The starting design is an 82-residue minibinder against GTP cyclohydrolase-2, with three helices and a long acidic loop between the first two.

Target sequence: MSRVHNGMGRGTEERGRRRAGAAPGGTHAPVLEHSEPVTVPTDHGTFSVVGWRVPERSGAPATEHVSLSAPPPAGEEKLAPLVRLHSECLTGDVFGSWRCDCGPQLHLALERIHTHGGTVLYLRNHEGRGIGLVNKLRAYKLQDAGADTVDANTMLGLPAEARDYTAAARILTAMNLTTVRLLTNNPDKVSKLEALGITVADVLAHEVSPRTENVDYLRTKRDRMHHHLTHLAPGENS

Starting binder: MSANERLWKILFRRYRLRKAAQGGSGEHDEDDDDPEFQAYDALAAELDEQAPDLDTSGLSNAELANLVMAKWRAYYREQRAQ

Folding the sequences together gives this model.
């Protein structure tokens, strides 16, 4: 009768139980394909890492995502787990772009999650606000010519915002993380997750601290990029 | 509009303006280029003009962001209690 995703993504201490997710009417939904947990030491601590494969609609290739989890310290086990939904930003997360604070935001998330327990969910279908890397770079080029983000996406025939949180909610449900504390600077994320069946027990701001992420160095990089952009004929659209 | 709604919108706008002035966020996934947010911004600017005595200049970015969330949380609880 009851349909439950048992916590197969939470650890390997027990053999998996029945996997089930179904609408009323008794049909089992497909279980979400995922890897076994892998222990990965990082500069931000050691995490349990799981890869997730989420089917997409209409014959598009499945998308793949990553969860990075750490246990809470003793005495914090009663709190709902912290969750950070991180949209992939390859240029920031990997290449250290000065056009965004994605990298510093990811590092802060890993530090906070390692310290307090919880999960960083790295959402790879969110690159370019859901339009993908190639289109993101095309949009950057149009923005250098004076378009805002909405205009740039419209000129490319793309939506201004195409991020879909269905994959995040499915992964969280499969991990049995259906009541969470959300790390975000955007309050609108709460309603999006609650519409998808995730209870948000608390919302915590997620701002890079000057002393945690070498903020002076990063601020200098951004100031230098800003000077470069303002010295290239800004706002011209020819 | 409730007092908590006004406060979180004023504070959020000040947080955004401070971030922009600091050479700020760029194209992060929580950036303010969201069409829903852009339509909302004009109201927040209007409310901000109505609060000249609210001084946030002594708050760090983290403190200001935390204050935004605290006021939003108070507003959210009010809406669910109705």
């Amino acid at each position: 009768m009851s349909r439950v995703h048992n916590g197969m993504g939470r650890g390997t201490e027990e053999r998996g139980r029945r996997r089930a997710g179904a609408a009323p009417g008794g049909t089992h939904a497909p279980v979400l394909e995922h890897s076994e947990p892998v222990t990965v030491p990082t500069d931000h601590g050691t995490f349990s890492v799981v890869g997730w494969r989420v089917p997409e609609r209409s014959g598009a290739p499945a998308t793949e995502h990553v969860s990075l989890s750490a246990p809470p310290p003793a005495g914090e086990e009663k709190l709902a787990p912290l969750v950070r939904l991180h949209s992939e930003c390859l240029t920031g997360d990997v290449f250290g772009s000065w056009r965004c604070d994605c990298g510093p935001q990811l590092h802060l998330a890993l530090e906070r999650i390692h310290t307090h327990g919880g999960t960083v969910l790295y959402l790879r279908n969110h690159e370019g606000r859901g339009i993908g890397l190639v289109n993101k770079l095309r949009a950057y080029k149009l923005q250098d010519a004076g378009a805002d983000t909405v205009d740039a996406n419209t000129m490319l025939g793309l939506p201004a915002e195409a991020r879909d949180y269905t994959a995040a909610a499915r992964i969280l449900t499969a991990m049995n993380l259906t009541t969470v504390r959300l790390l975000t600077n955007n309050p609108d994320k709460v309603s999006k997750l609650e519409a998808l069946g995730i209870t948000v027990a608390d919302v915590l701001a997620h701002e890079v601290s000057p002393r945690t992420e070498n903020v002076d160095y990063l601020r200098t990089k951004r100031d230098r990029m800003h000077h470069h952009l303002t010295h290239l004929a800004p706002g011209e659209n020819s | 509009m409730s007092a908590n709604e006004r406060l979180w919108k004023i504070l959020f706008r000040r947080y955004r303006l401070r971030k922009a002035a600091q050479g700020g966020s760029g194209e992060h996934d929580e950036d303010d280029d969201d069409p829903e947010f852009q339509a909302y911004d004009a109201l927040a600017a209007e409310l901000d003009e109505q609060a000249p005595d609210l001084d946030t200049s002594g708050l760090s970015n983290a403190e200001l962001a935390n204050l935004v969330m605290a006021k939003w949380r108070a507003y959210y609880r009010e809406q669910r209690a109705q």

Every structure here, and every gain, loss or tie, is computed rather than measured.

The binder's third helix lays Met69 and Trp72 over target Pro187 and Val203. From its first helix, Trp8 also meets Pro187, Tyr15 hydrogen-bonds to target Glu207, and Lys19 forms salt bridges with target Asp101 and Glu207.

Trial 1 is Gly24→Tyr/Asp34→Tyr, at two loop positions with no lasting target contact. The variant is predicted to be a better binder than the start and becomes the working design. The pose shifts, and Tyr24 rests against target Asp101 and Leu218, while Tyr34 finds no steady partner. The added surface at 24 may help, but the swaps are not tested separately.

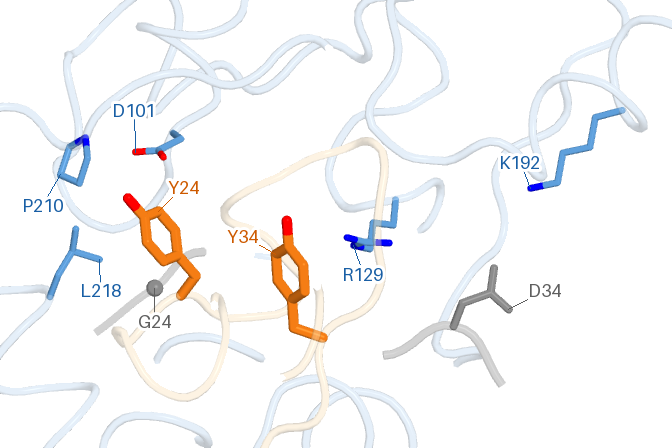
Gly24→Tyr/Asp34→Tyr near target Asp101, Arg129 and Leu218, with old side chains gray, new ones orange and target residues blue. In every panel, a dashed line is a polar contact in that particular model; the text goes by what most predictions agree on, which may be fewer bonds.

Trial 2 is Tyr40→Arg/Trp72→Phe. Tyr40, in the second helix, touches target Met225 and Leu229, and Trp72 covers target Pro187, Val190 and Val203. The variant gains predicted affinity, and both swaps stay. In a shifted pose, Arg40 forms a salt bridge with target Asp188, and Phe72 covers the same nonpolar patch. Either the charge pair or the smaller ring could be responsible.

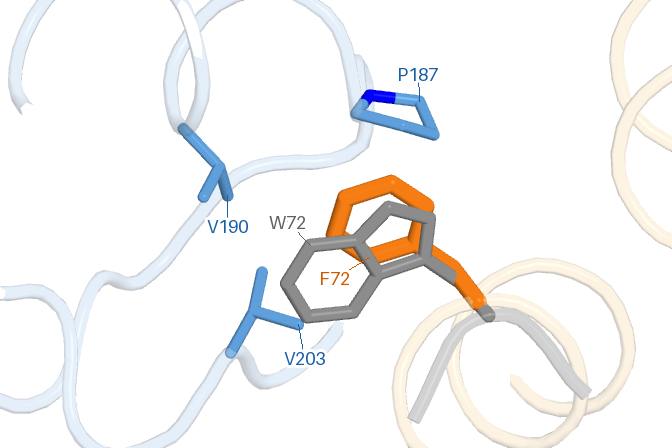
Trp72→Phe beside target Pro187, Val190 and Val203.

Trial 3, Gln22→Phe, replaces a first-helix residue that only grazes target Ser238. With this swap, predicted binding weakens sharply, and the working design stands. The variant cannot be placed reliably, and so faint an original contact does not explain the loss.

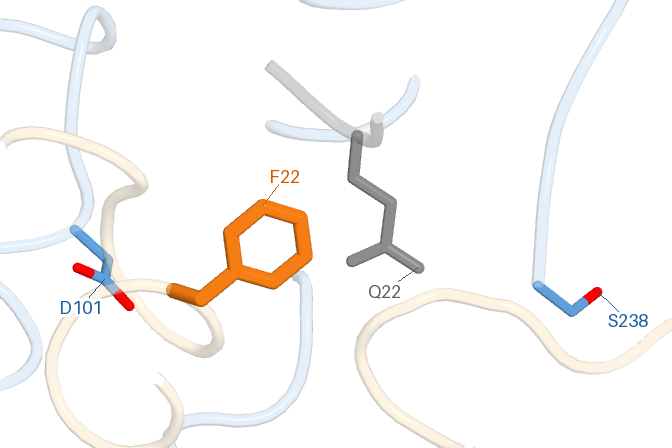
Gln22→Phe overlaid on the earlier pose, near target Asp101 and Ser238.

Trial 4 is Glu27→Val. This loop glutamate lies against target Cys100, Lys136 and Tyr140, hydrogen-bonding to the tyrosine. In this model, the swap appears to leave binding no better or worse, and it is not kept. Val27 has no steady partner, but binder Asp29 gains a backbone hydrogen bond to target Arg163, which may compensate.

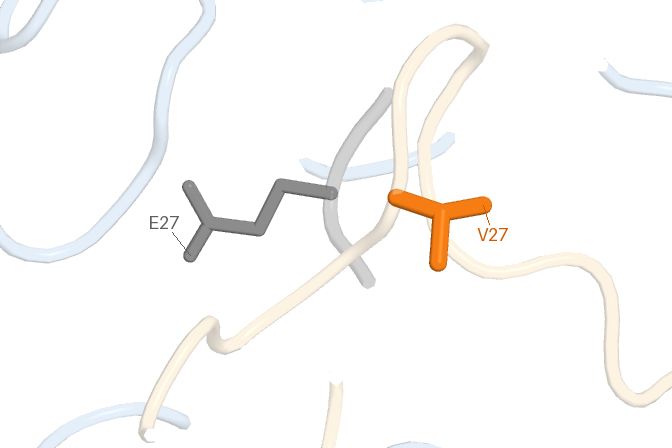
Glu27→Val, with the earlier binder overlaid on the new pose and no target residue close enough to draw.

Trial 5, Glu27→Gly/Phe37→Tyr, changes the same glutamate and a second-helix residue that brushes target Asp188. Grafting the pair onto the working design greatly loosens its predicted grip, and both are dropped. No dependable pose emerges. Since valine is tolerated at 27, losing glutamate alone seems an unlikely cause; glycine's flexibility or the new hydroxyl at 37 could be to blame.

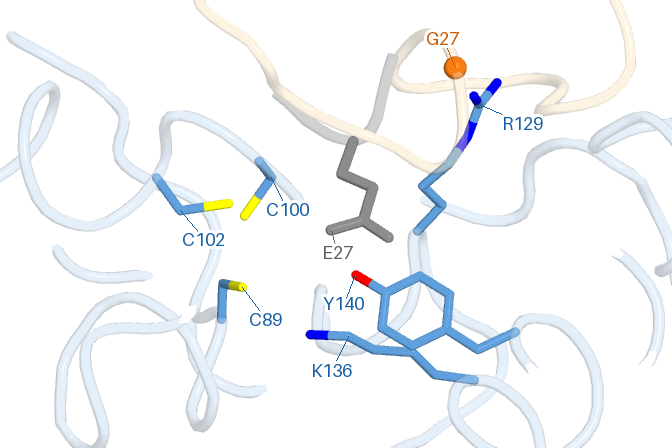
Glu27→Gly overlaid on the earlier pose, near target Cys100, Lys136 and Tyr140.

Trial 6 is Arg80→Phe, near the end of the third helix, where arginine hydrogen-bonds to the backbone of target Val200. The variant is predicted to be a far worse binder and is set aside. Its placement is uncertain, but a phenyl ring cannot supply that hydrogen bond, which may contribute.

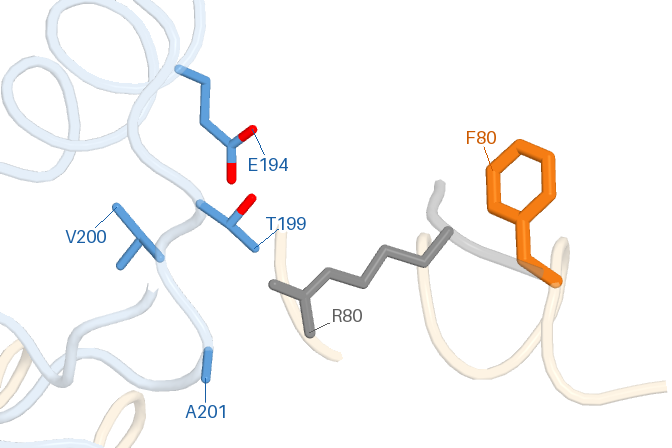
Arg80→Phe overlaid on the earlier pose, near target Glu194 and Val200.

Trial 7 is Tyr76→Arg, a turn earlier in that helix. The tyrosine touches target Val190 and Glu194 and hydrogen-bonds to Glu194 and the Val200 backbone. The variant gains computed affinity and becomes the working design. Arg76 keeps the backbone bond and forms a salt bridge with Glu194, so charge complementarity probably helps, even as the binder's loop loses hydrogen bonds to target Arg129 and Tyr140.

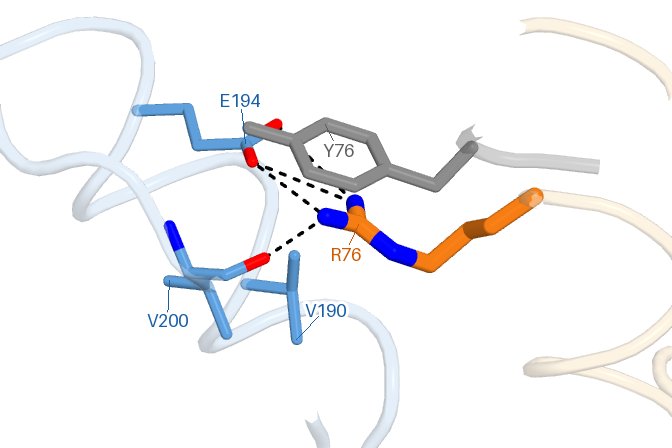
Tyr76→Arg beside target Val190, Glu194 and Val200.

Trial 8, Phe12→Asn, replaces a first-helix ring lying on target Asn186 and Pro187. With asparagine, modelled binding weakens greatly, so Phe12 stays. There is no trustworthy pose to inspect, but a small polar amide probably cannot cover the proline as an aromatic ring does.

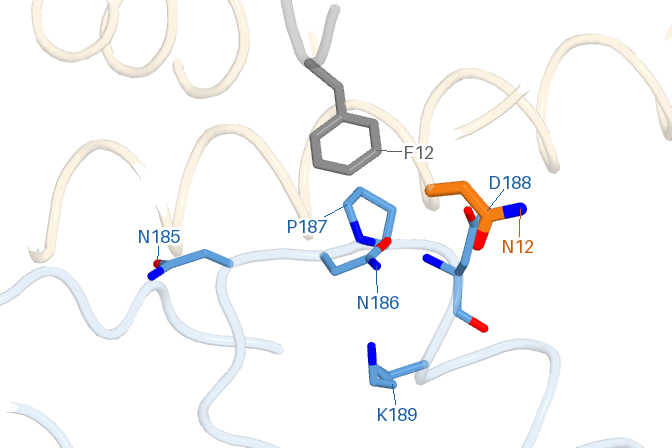
Phe12→Asn overlaid on the earlier pose, near target Asn186 and Pro187.

Trial 9, Tyr34→Asp, restores the starting residue where tyrosine now leans on target Val150. In this model, the swap appears to leave the binder better at binding, and it is kept. Asp34 only skims target Ala160, but the pose shifts: binder Tyr24 reaches target Cys100, and binder Glu30 meets target Tyr165 and pairs with Lys192. The benefit seems indirect, arising from how the whole loop settles.

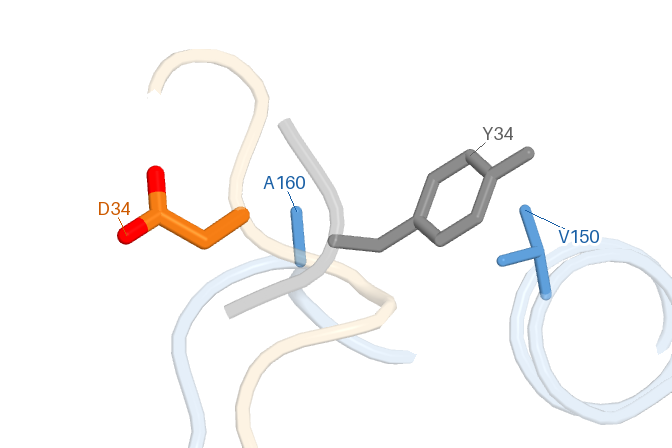
Tyr34→Asp near target Val150 and Ala160.

Trial 10, Arg40→Pro, replaces the arginine paired with target Asp188. Grafting it onto the working design loosens the predicted grip, so Arg40 remains. Pro40 makes no lasting contact, the pose shifts, and binder Glu27 loses its links to target Arg84 and Thr184 while regaining a hydrogen bond to Tyr140. Both the missing salt bridge and proline's tendency to disrupt helices could matter.

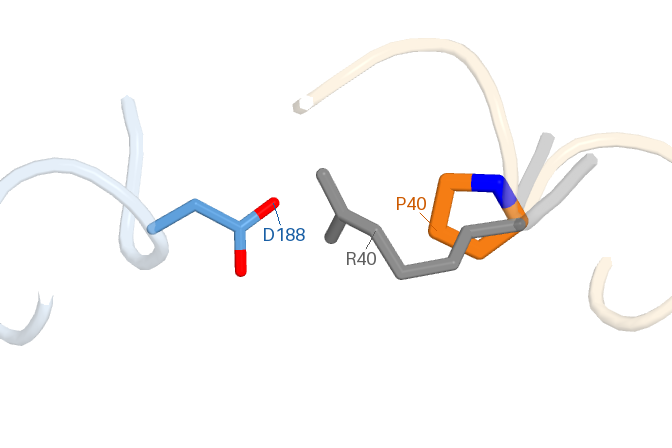
Arg40→Pro beside target Asp188.

Trial 11 is Lys19→Leu, at the lysine bridging target Asp101 and Glu207. The variant is expected to be a worse binder than the working design and is dropped. Leu19 makes only glancing contact with target Glu207 and Ser209. This acidic site appears to prefer a positive charge, and a new backbone hydrogen bond from binder Asp29 to target Arg129 does not seem to make up for it.

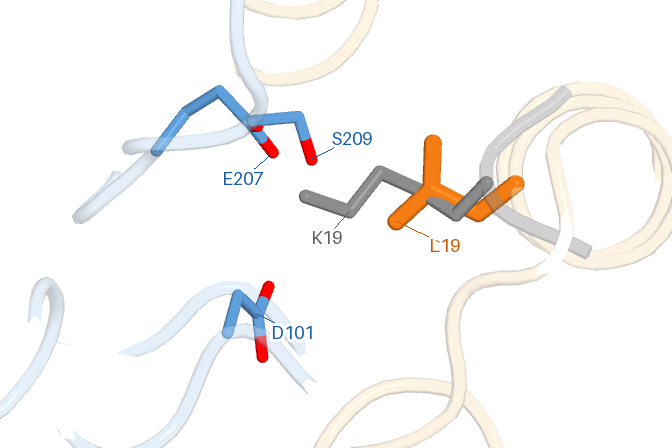
Lys19→Leu near target Asp101, Glu207 and Ser209.

Trial 12 is Glu27→Asp/Phe72→Leu. Glu27 has changed partners since trial 4, and now pairs with target Arg84 and Lys189 and hydrogen-bonds along Thr184 to Asn186. Binder Phe72 still covers target Pro187, Val190 and Val203. The variant loses much of its predicted affinity and is discarded. Its pose is unresolved. Aspartate may fall short of those partners, or leucine may cover the patch less fully, but the effects cannot be separated.

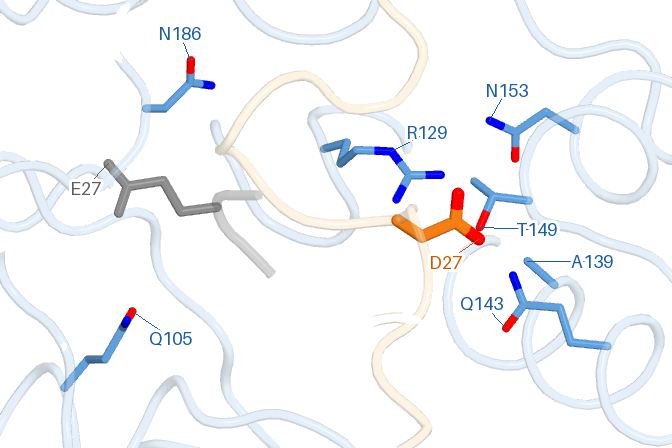
Glu27→Asp overlaid on the earlier pose, with target Arg129, Asn153 and Asn186 among the residues drawn.

Trial 13 is Asp29→Pro/Ala62→Met. Loop residue Asp29 forms a salt bridge with target Arg129, and Ala62, in the third helix, touches target Glu207. With these swaps, predicted binding weakens, and neither is kept. Pro29 merely grazes target Thr149, while Met62 still meets Glu207. The pose shifts, and binder Glu27 and Glu30 lose some contacts. A lost charge pair, a stiffer loop or extra bulk at 62 could each contribute.

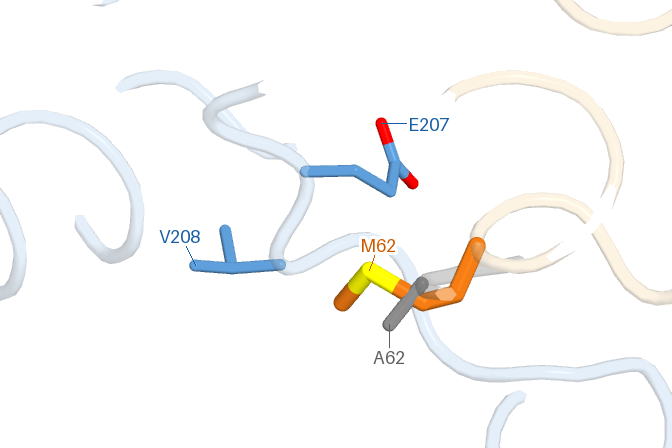
Ala62→Met beside target Glu207 and Val208.

Trial 14 is Gln22→Tyr/Asp32→Tyr. Gln22 now has no steady partner, and loop residue Asp32 just brushes target Val150. In this model, the pair appears to leave the binder far worse at binding, and the working design stands. No reliable placement results, and the old contacts do not explain why. Both variants with a ring at 22 fare badly, though here the swap at 32 may also matter.

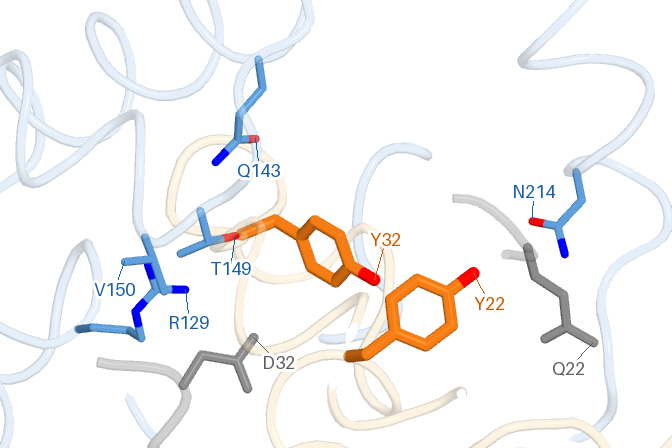
Gln22→Tyr/Asp32→Tyr overlaid on the earlier pose, near target Arg129, Val150 and Asn214.

Trial 15 is Tyr15→Ser/Glu30→Val. Tyr15 touches and hydrogen-bonds to target Asn185 and Glu207. Binder Glu30 forms salt bridges with target Arg163, Lys189 and Lys192 and hydrogen-bonds to Tyr165. Grafting both swaps onto the working design severely loosens its predicted grip, and they are dropped. The complex has no dependable arrangement. Serine lacks tyrosine's reach and valine lacks glutamate's charge, so either could account for the loss.

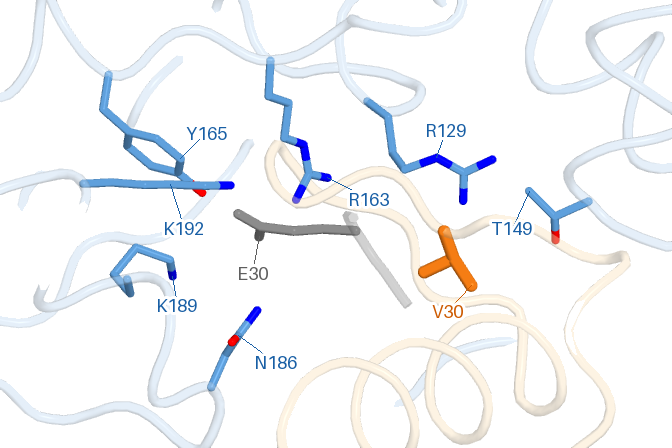
Glu30→Val overlaid on the earlier pose, near target Arg163, Tyr165, Lys189 and Lys192.

The best design overall is the one from trial 9. It carries Gly24→Tyr/Tyr40→Arg/Trp72→Phe/Tyr76→Arg and is predicted to bind far better than the start, with a confidently modelled interface.

Final binder: MSANERLWKILFRRYRLRKAAQGYSGEHDEDDDDPEFQARDALAAELDEQAPDLDTSGLSNAELANLVMAKFRAYRREQRAQ

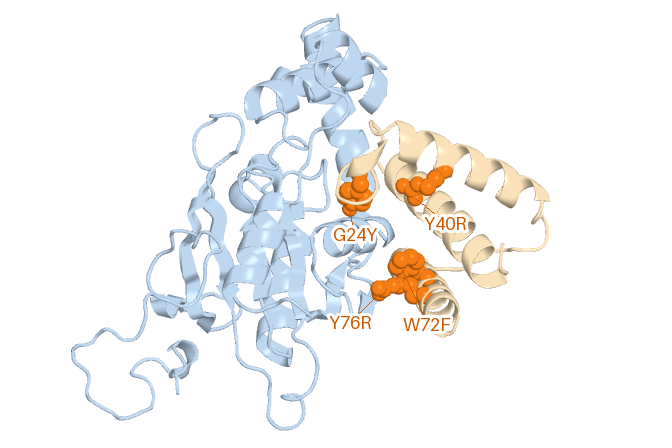
The whole final complex, with the target pale blue, the binder pale orange and side chains that differ from the start as orange spheres.

The predictions favor a nonpolar core around target Pro187, Val190 and Val203, supplied by binder Trp8, Phe12, Val68, Met69 and Phe72. Around it, they favor positive side chains facing the target's acids: Lys19 at Asp101 and Glu207, Arg40 at Asp188, and Arg76 at Glu194. Arginine is also preferred to phenylalanine at binder position 80, while Tyr15 and Tyr24 offer both ring surface and hydrogen bonds.

The favored binder loop stays acidic, with Glu27, Asp29, Glu30 and Asp33 meeting the target's arginines and lysines, and aspartate rather than tyrosine at 34. The predictions argue against a small polar residue at 12, removing the charge at 19, proline at 40, and an aromatic ring at 22, even though that position makes little contact with the target.